Edits to a minibinder against a bacterial metal-dependent phosphohydrolase

Target sequence: MSTTDIVADIFDRFARNGHREYGESVTQEQHALQTAHLAEQDGADDLLVAAALLHDFGHLLHDEDAAAKGIDAIHEQIGAKFLSQHFAPEVVEPGRLHVQAKRYLCAVSRGYHATLSPASVRSLALQGGPFTADEIDAFRQNPHWKAAVRLRHWDDGGKDPQMQTPPLEHYRSHIAAGLQK

Starting binder sequence: SKYEKAMAALYEEMDALFREVQELKKELAAGGDPKEVMAKIEAALDEIESVLASMKMEVRREEIRKALGLQ

Predicted structure:
Amino acid sequence: MSTTDIVADIFDRFARNGHREYGESVTQEQHALQTAHLAEQDGADDLLVAAALLHDFGHLLHDEDAAAKGIDAIHEQIGAKFLSQHFAPEVVEPGRLHVQAKRYLCAVSRGYHATLSPASVRSLALQGGPFTADEIDAFRQNPHWKAAVRLRHWDDGGKDPQMQTPPLEHYRSHIAAGLQK
Amino acid sequence: SKYEKAMAALYEEMDALFREVQELKKELAAGGDPKEVMAKIEAALDEIESVLASMKMEVRREEIRKALGLQ
Repeated sequence: MSTTDIVADIFDRFARNGHREYGESVTQEQHALQTAHLAEQDGADDLLVAAALLHDFGHLLHDEDAAAKGIDAIHEQIGAKFLSQHFAPEVVEPGRLHVQAKRYLCAVSRGYHATLSPASVRSLALQGGPFTADEIDAFRQNPHWKAAVRLRHWDDGGKDPQMQTPPLEHYRSHIAAGLQK
Repeated sequence: SKYEKAMAALYEEMDALFREVQELKKELAAGGDPKEVMAKIEAALDEIESVLASMKMEVRREEIRKALGLQ
């Protein structure tokens, strides 16, 4: 399979659906670009930057508004299912786990819980609340759990309507680097 | 303010983690299993790094509020 086909498909989905409201005054595309930009500024490698860019890609896989269909609750699972057909685990797993990383951080860090926006507090409840002790132990068994925690922090920061980021084209090489061989 | 409350909670958590590391150092000096104690120290350092990341994002959020006039 040509690597150009899947990369072109990703760019097309951003072009068609990236203007959807993420919430908190940014679009889905702005949120994706800001999360990837914060990852780069934090020194993440190319695959983790691609993971940051694509972590919410599940919201772009449907031609209808995801919020109207309730897709928000499982978007990371939908995105991970699609991306796993094309990308290495280093690109897919941090995003698949990024909601779990929020639940993890809320269970282990009172300080982190105190930083959540009202929207993030409401979504936490819908996502199952802070992890239990058993869930913490299970989460830490995944070899990508630390990457998911790093990604979670960038995700929390990617909500700035005034942030300037590189354009989507800047990330073409990061996306291509993450493709399965 | 929400900023002041969040930062106070983060500072308190940081202090607790440094105390935990000091206790683990004592356990190592007292003959605790080096492999087990070092793993606990590594876990505590990972938690410190995450608290620092939370502080960075909260400071950034406060800077955004100021820039947008959201007091």

All structures and binding effects below are model predictions, and experiments might show otherwise.

(1) The edit p.Ser54Glu, in binder helix 2, was predicted to impair binding relative to the starting design, the initial baseline. Ser54 had only grazed target Tyr112, Thr115 and His153. Glu54 found no lasting partner, and the binder adopted a different pose, suggesting that a longer, charged side chain fitted poorly here.

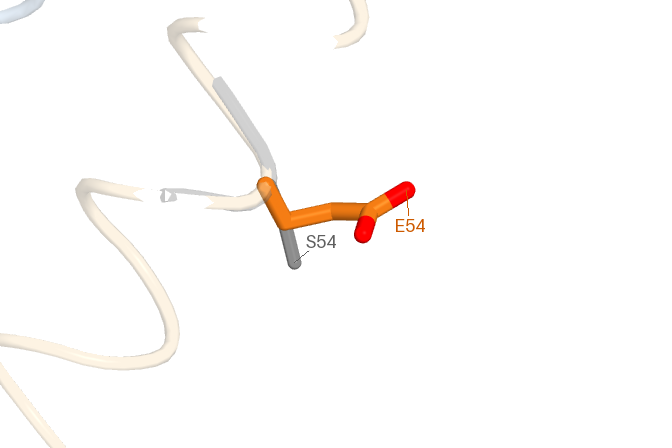
Site of p.Ser54Glu, with the old binder overlaid on the new pose and no target residue near enough to draw; close-ups show old side chains in gray, new ones in orange and target residues in blue. In every panel, a dashed line is a polar contact in that particular model; the text follows the consensus of the predictions, so the two can differ.

(2) In helix 1, p.Glu13Leu gave a large predicted loss. Glu13 had rested against target loop residue Ser109 and hydrogen-bonded to it and to the backbone of Arg110 and Gly111. The mutant could not be placed reliably on the target. A leucine side chain cannot form hydrogen bonds, so the edit probably removed a polar anchor.

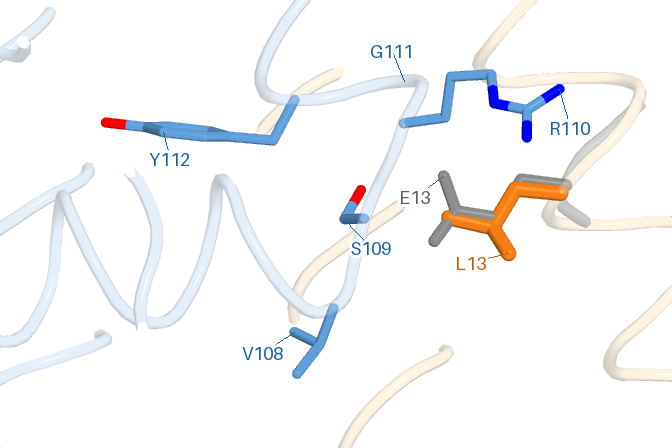
The p.Glu13Leu mutant overlaid on the baseline pose, with target Val108 to Tyr112.

(3) The helix 2 mutant p.Ala53Val/p.Arg60Gln/p.Arg61Pro was a much poorer predicted binder. Ala53 had lain against target His153, while Arg60 had brushed Leu38 and Met163, and Arg61 had brushed Thr115 and Asp156. No dependable pose emerged. Proline may have disrupted the helix, or valine crowded His153, but the edits were not tested separately.

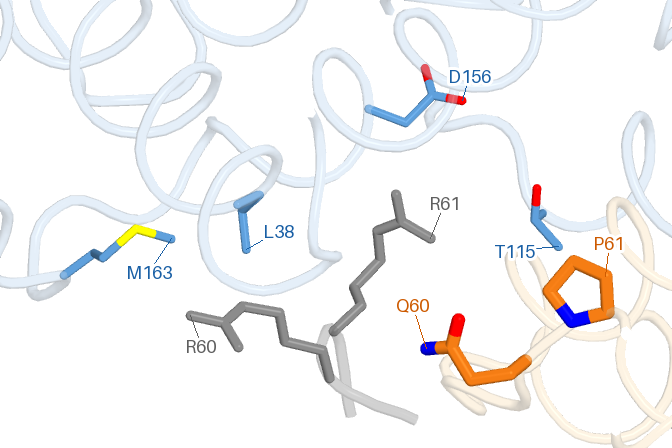
The edits p.Arg60Gln/p.Arg61Pro overlaid on the baseline pose, with target Leu38, Thr115, Asp156 and Met163.

(4) A large predicted loss followed p.Glu13Asn. The hydrogen bonds from Glu13 to target Ser109, Arg110 and Gly111 gave way to an uncertain binding mode. Asparagine is polar, but shorter than glutamate and neutral. Polarity alone therefore seemed insufficient, leaving either reach or charge as the missing property.

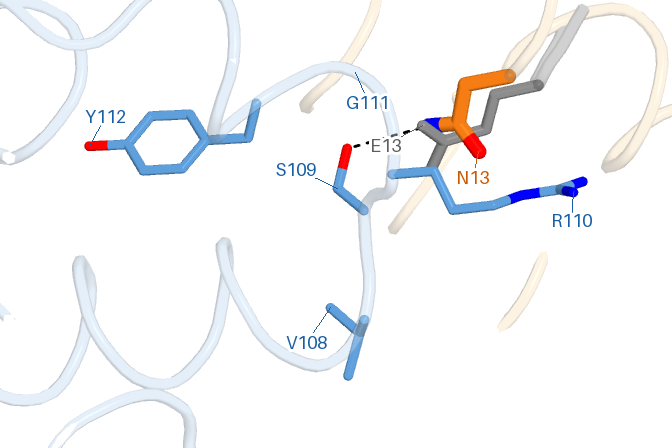
Close-up of p.Glu13Asn with target Val108 to Tyr112.

(5) The combination p.Ala53Arg/p.Met57Ile/p.Glu58Asp was predicted to impair binding severely. Besides the contact of Ala53 with target His153, it altered the light touches of Met57 on His153 and Gly157 and of Glu58 on Thr115. The mutant had no trustworthy placement. Arginine may have been too bulky, although isoleucine and aspartate also favor helices less than the residues they replaced.

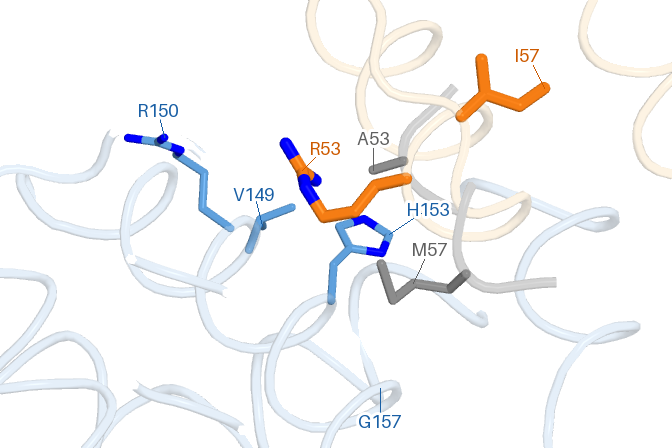
The edits p.Ala53Arg/p.Met57Ile overlaid on the baseline pose, with target Val149, Arg150, His153 and Gly157.

(6) Late in helix 2, p.Ile64Ser yielded a predicted gain and became the baseline. Ile64 had pressed a hydrocarbon side chain against target loop residue Asp160, whereas Ser64 hydrogen-bonded to it. A small hydroxyl group was plausibly the better neighbor for a carboxylate. Elsewhere, binder Glu58 settled against target Thr115, and binder Arg60 against Leu38.

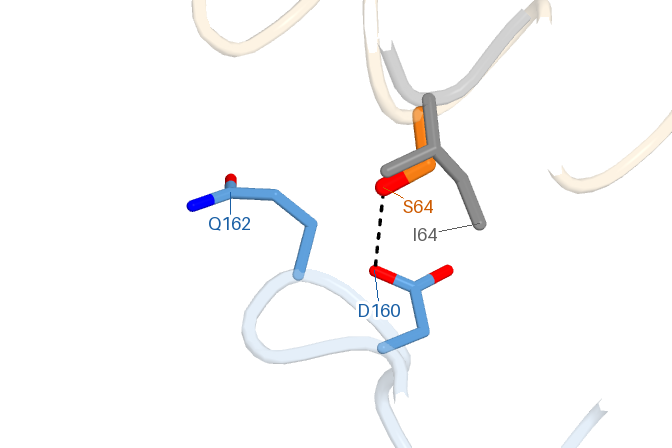
Close-up of p.Ile64Ser with target Asp160 and Gln162.

(7) The mutant p.Ala9Val/p.Glu13Lys/p.Ala53Leu showed a large predicted loss. Ala9 had skimmed target Gly111 and Ala114, Glu13 had held Ser109 to Gly111, and Ala53 had met His153; the new residues could not be located on the target with confidence. Lysine reversed the charge at an already sensitive position, making it a likely culprit, though the other edits may have contributed.

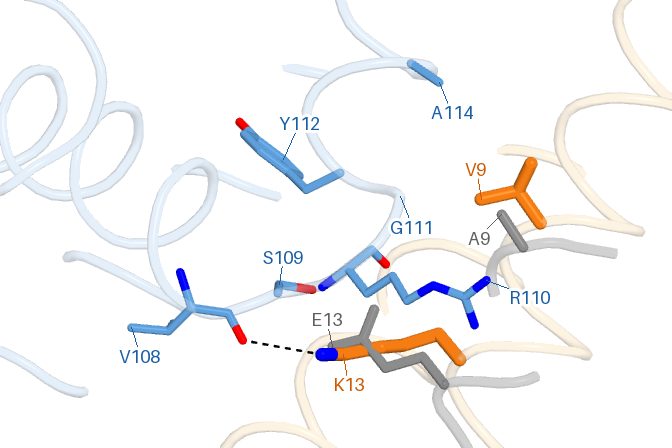
Close-up of p.Ala9Val/p.Glu13Lys with target Val108 to Tyr112 and Ala114.

(8) The edit p.Glu13Asp was predicted to improve binding and was carried forward. Asp13 kept the contact with target Ser109 and the hydrogen bonds to Ser109 and the Gly111 backbone, though not that to Arg110. Binder Ala6 now lay against target Ala114, while binder Glu47 met Tyr104 and formed a salt bridge with Arg140. The shorter side chain may have let the helices seat more closely. Since aspartate and asparagine are similar in size, the loss in mutant 4 probably reflected charge more than reach.

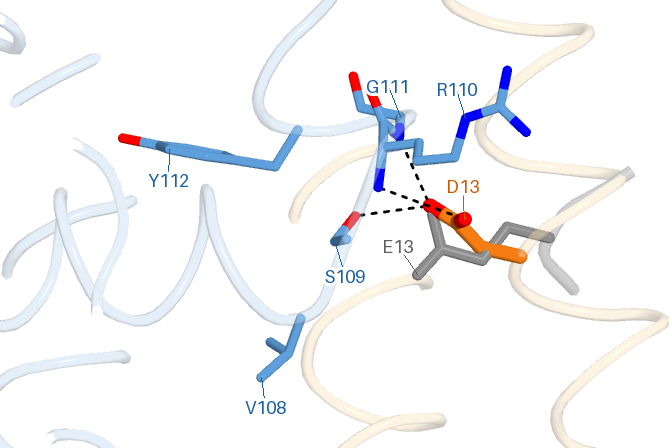
Close-up of p.Glu13Asp with target Val108 to Tyr112.

(9) The mutant p.Ala9Leu/p.Glu47Ala/p.Ser50Ala was a better predicted binder and replaced the baseline. Leu9 lay against target Arg110 and Gly111, which Ala9 had scarcely reached. Ala47 exchanged the glutamate's bonds to Tyr104 and Arg140 for nonpolar contact with Val108. Ala50 gave up the serine's hydrogen bond to His153 and sat loosely near Tyr104, Leu105, Val149 and His153. Binder Ser54 took up hydrogen bonding to His153, and binder Glu49 paired with Lys146, while binder Lys2 and Ala6 lost their hold on Leu116 and Ala114, respectively. Better nonpolar fit may have outweighed the lost bonds, but no individual edit could be credited.

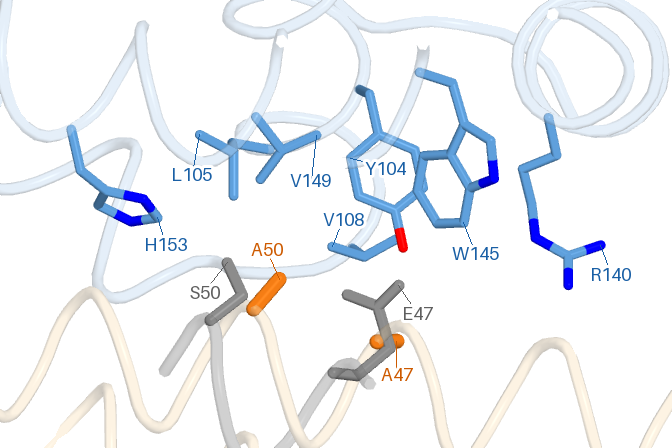
Close-up of p.Glu47Ala/p.Ser50Ala with target Tyr104, Leu105, Val108, Arg140, Trp145, Val149 and His153.

(10) Predicted binding was essentially unchanged by p.Asp15Ala, and the baseline stood. Neither side chain at this helix 1 position engaged the target persistently. Unlike the charge at binder position 13, this one appeared dispensable.

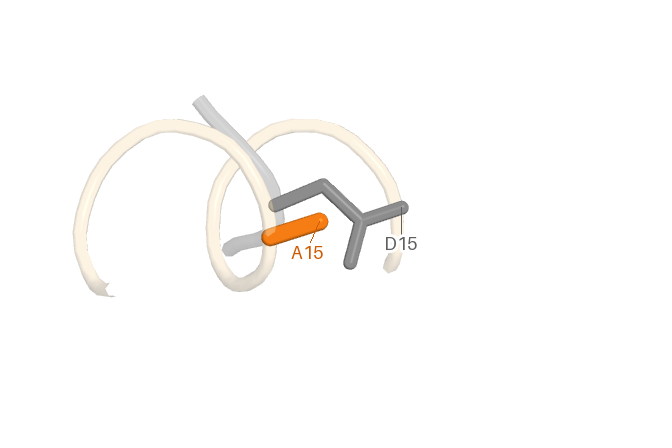
Close-up of p.Asp15Ala, with no target residue near enough to draw.

(11) The helix 2 combination p.Ala39Gly/p.Leu45Lys/p.Arg61Lys made no clear difference to predicted binding and was not kept. Position 39 remained out of contact. Lys45, replacing an unengaged leucine, brought a like charge near target Lys146, and the salt bridge from binder Glu49 to Lys146 disappeared. Lys61 lacked the arginine's hydrogen bond to the Asp156 backbone. New contacts, from binder Lys56 to target Asp42 and binder Met57 to Gly157, may have compensated.

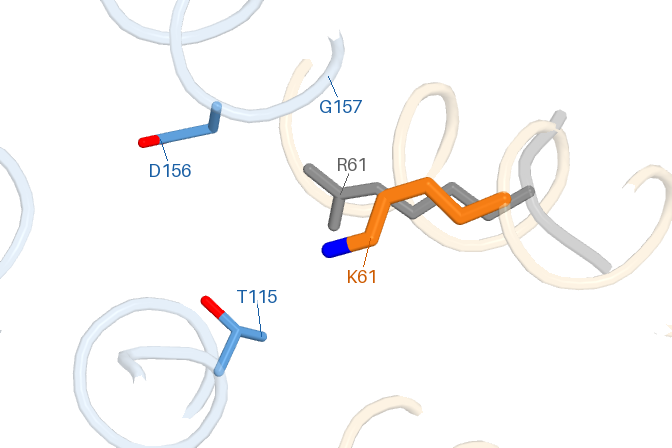
Close-up of p.Arg61Lys with target Thr115, Asp156 and Gly157.

(12) With p.Glu42Asp/p.Asp46His/p.Ala47Leu, the outcome was a predicted loss. Binder Asp46 had formed salt bridges with target Arg140 and Lys146 and rested on Trp145; His46 lay against Trp145 and Lys146 without the bridges. The shortened side chain at binder position 42 lost a marginal contact with Arg140, and Leu47 met Val108 as alanine had. Binder Glu49 also left Lys146, while binder Ala6 and Ala50 gained contacts with Ala114 and His153, respectively. Weaker charge pairing with this basic patch was the likeliest explanation, though no edit was isolated.

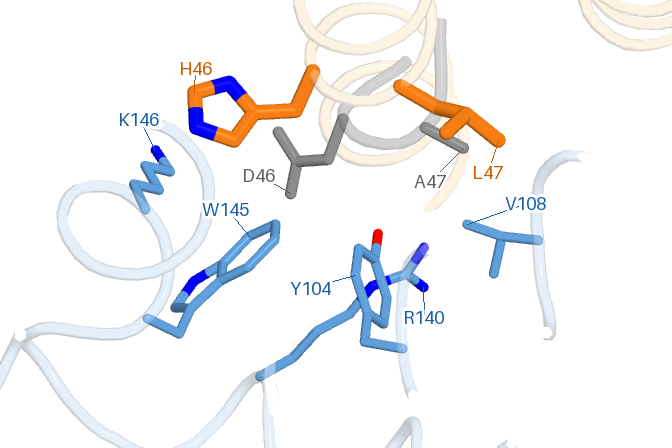
Close-up of p.Asp46His/p.Ala47Leu with target Tyr104, Val108, Arg140, Trp145 and Lys146.

(13) The edit p.Ala6His left predicted binding about level and was not adopted. Where Ala6 had only brushed target Gly111 and Thr115, His6 lay against Ala114 and Thr115 and hydrogen-bonded to the Ala114 backbone. Binder Glu58, however, lost its contact with Thr115, so one contact may simply have displaced another.

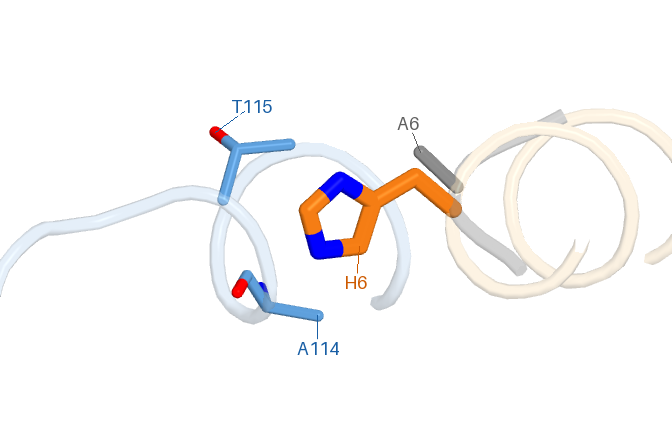
Close-up of p.Ala6His with target Ala114 and Thr115.

(14) The reversion p.Asp13Glu was predicted to impair binding greatly. In this baseline, Asp13 hydrogen-bonded to target Ser109 and the backbone of both Arg110 and Gly111. Glu13 kept these bonds and also leaned on Arg110, so the local contacts did not explain the loss. Farther away, binder Lys2 engaged Thr115 and Leu116, while binder Ala47 left Val108 and binder Glu49 left Lys146. The extra methylene may have shifted the binder enough to unseat part of helix 2.

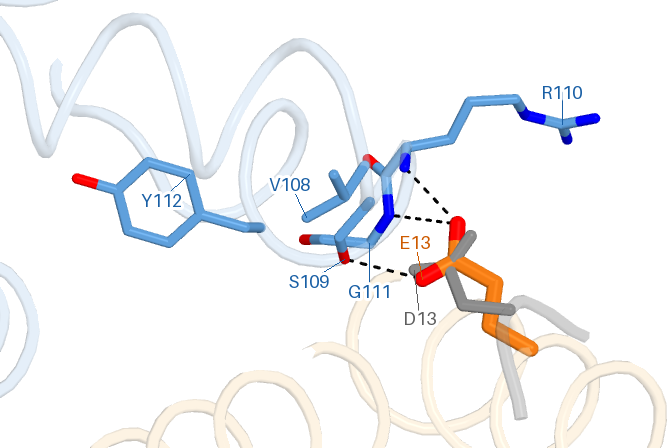
Close-up of p.Asp13Glu with target Val108 to Tyr112.

(15) The mutant p.Leu9Ile/p.Glu58Trp/p.Arg60Pro was a poorer predicted binder. Ile9 still met target Arg110 and Gly111, and Trp58 still met Thr115. Pro60, however, lost the arginine's contact with Leu38 and its hydrogen bond to Gln41. Binder Leu68 also parted from Gln162, although binder Lys56 paired with target Asp42. Proline may have both removed useful contacts and distorted helix 2, but its effect was not separated from the others.

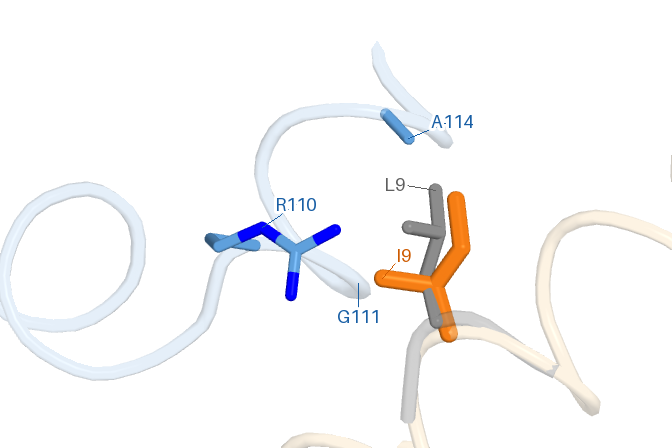
Close-up of p.Leu9Ile with target Arg110, Gly111 and Ala114.

(16) Near the binder's amino terminus, p.Lys2Gly had little effect on predicted binding, and the baseline was retained. Lys2 had by then only a faint contact with target Thr115, and Gly2 had none that persisted. This position appeared to contribute little.

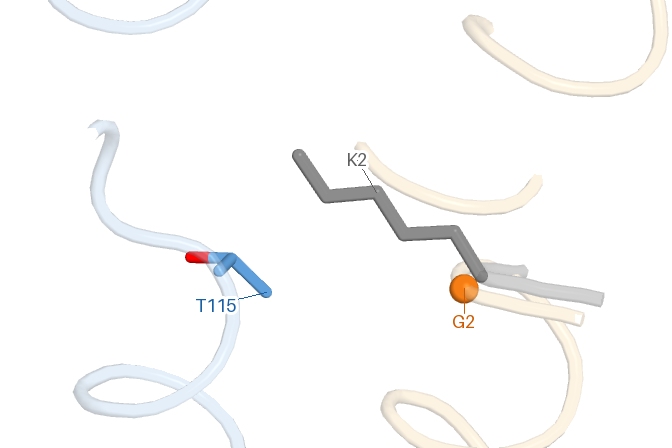
Close-up of p.Lys2Gly with target Thr115.

The best design overall was mutant 9, which carried p.Ala9Leu/p.Glu13Asp/p.Glu47Ala/p.Ser50Ala/p.Ile64Ser. It was a far better predicted binder than the starting design, and its interface was modelled with confidence.

Final binder sequence: SKYEKAMALLYEDMDALFREVQELKKELAAGGDPKEVMAKIEAALDAIEAVLASMKMEVRREESRKALGLQ

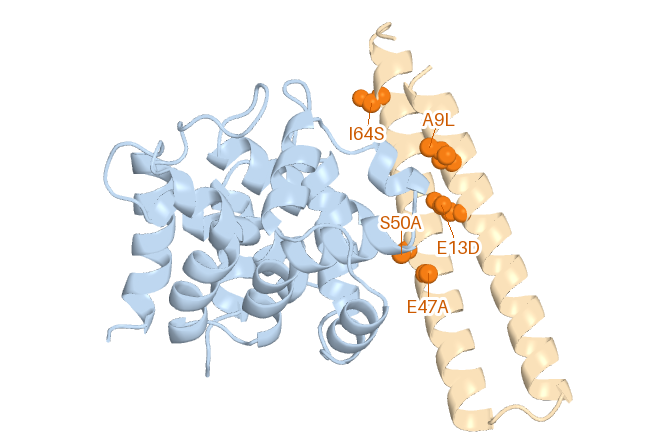
The final complex, with the target in pale blue, the binder in pale orange and side chains differing from the start as orange spheres.

On helix 1, the predictions favored a short carboxylate at binder position 13, hydrogen-bonded to target Ser109 and the Arg110 and Gly111 backbone. Glutamate was poorer, and neutral replacements fared very badly. Beside this anchor, binder Leu9 and Leu10 supplied nonpolar contact around Gly111, and binder Glu12 paired with Arg110.

On helix 2, the predictions favored acidic residues at binder positions 46 and 49, facing the target's basic patch of Arg140 and Lys146. Small side chains suited the adjoining surface: binder Ala47 against Val108, and Ala50, Ala53 and Ser54 near His153, with Met57 covering His153 and Trp154. Farther along, binder Glu58 met target Thr115, Arg60 met Leu38 and Gln41, Arg61 met Asp156, and Leu68 met Gln162. Serine was preferred to isoleucine at binder position 64, although its hydrogen bond to Asp160 was not evident in the final model.

The predictions argued against glutamate at binder position 54 and, less firmly because these edits came in combinations, against larger residues at 53, loss of the acid at 46 and proline within helix 2. Changes at binder positions 2, 6 and 15 offered no predicted advantage.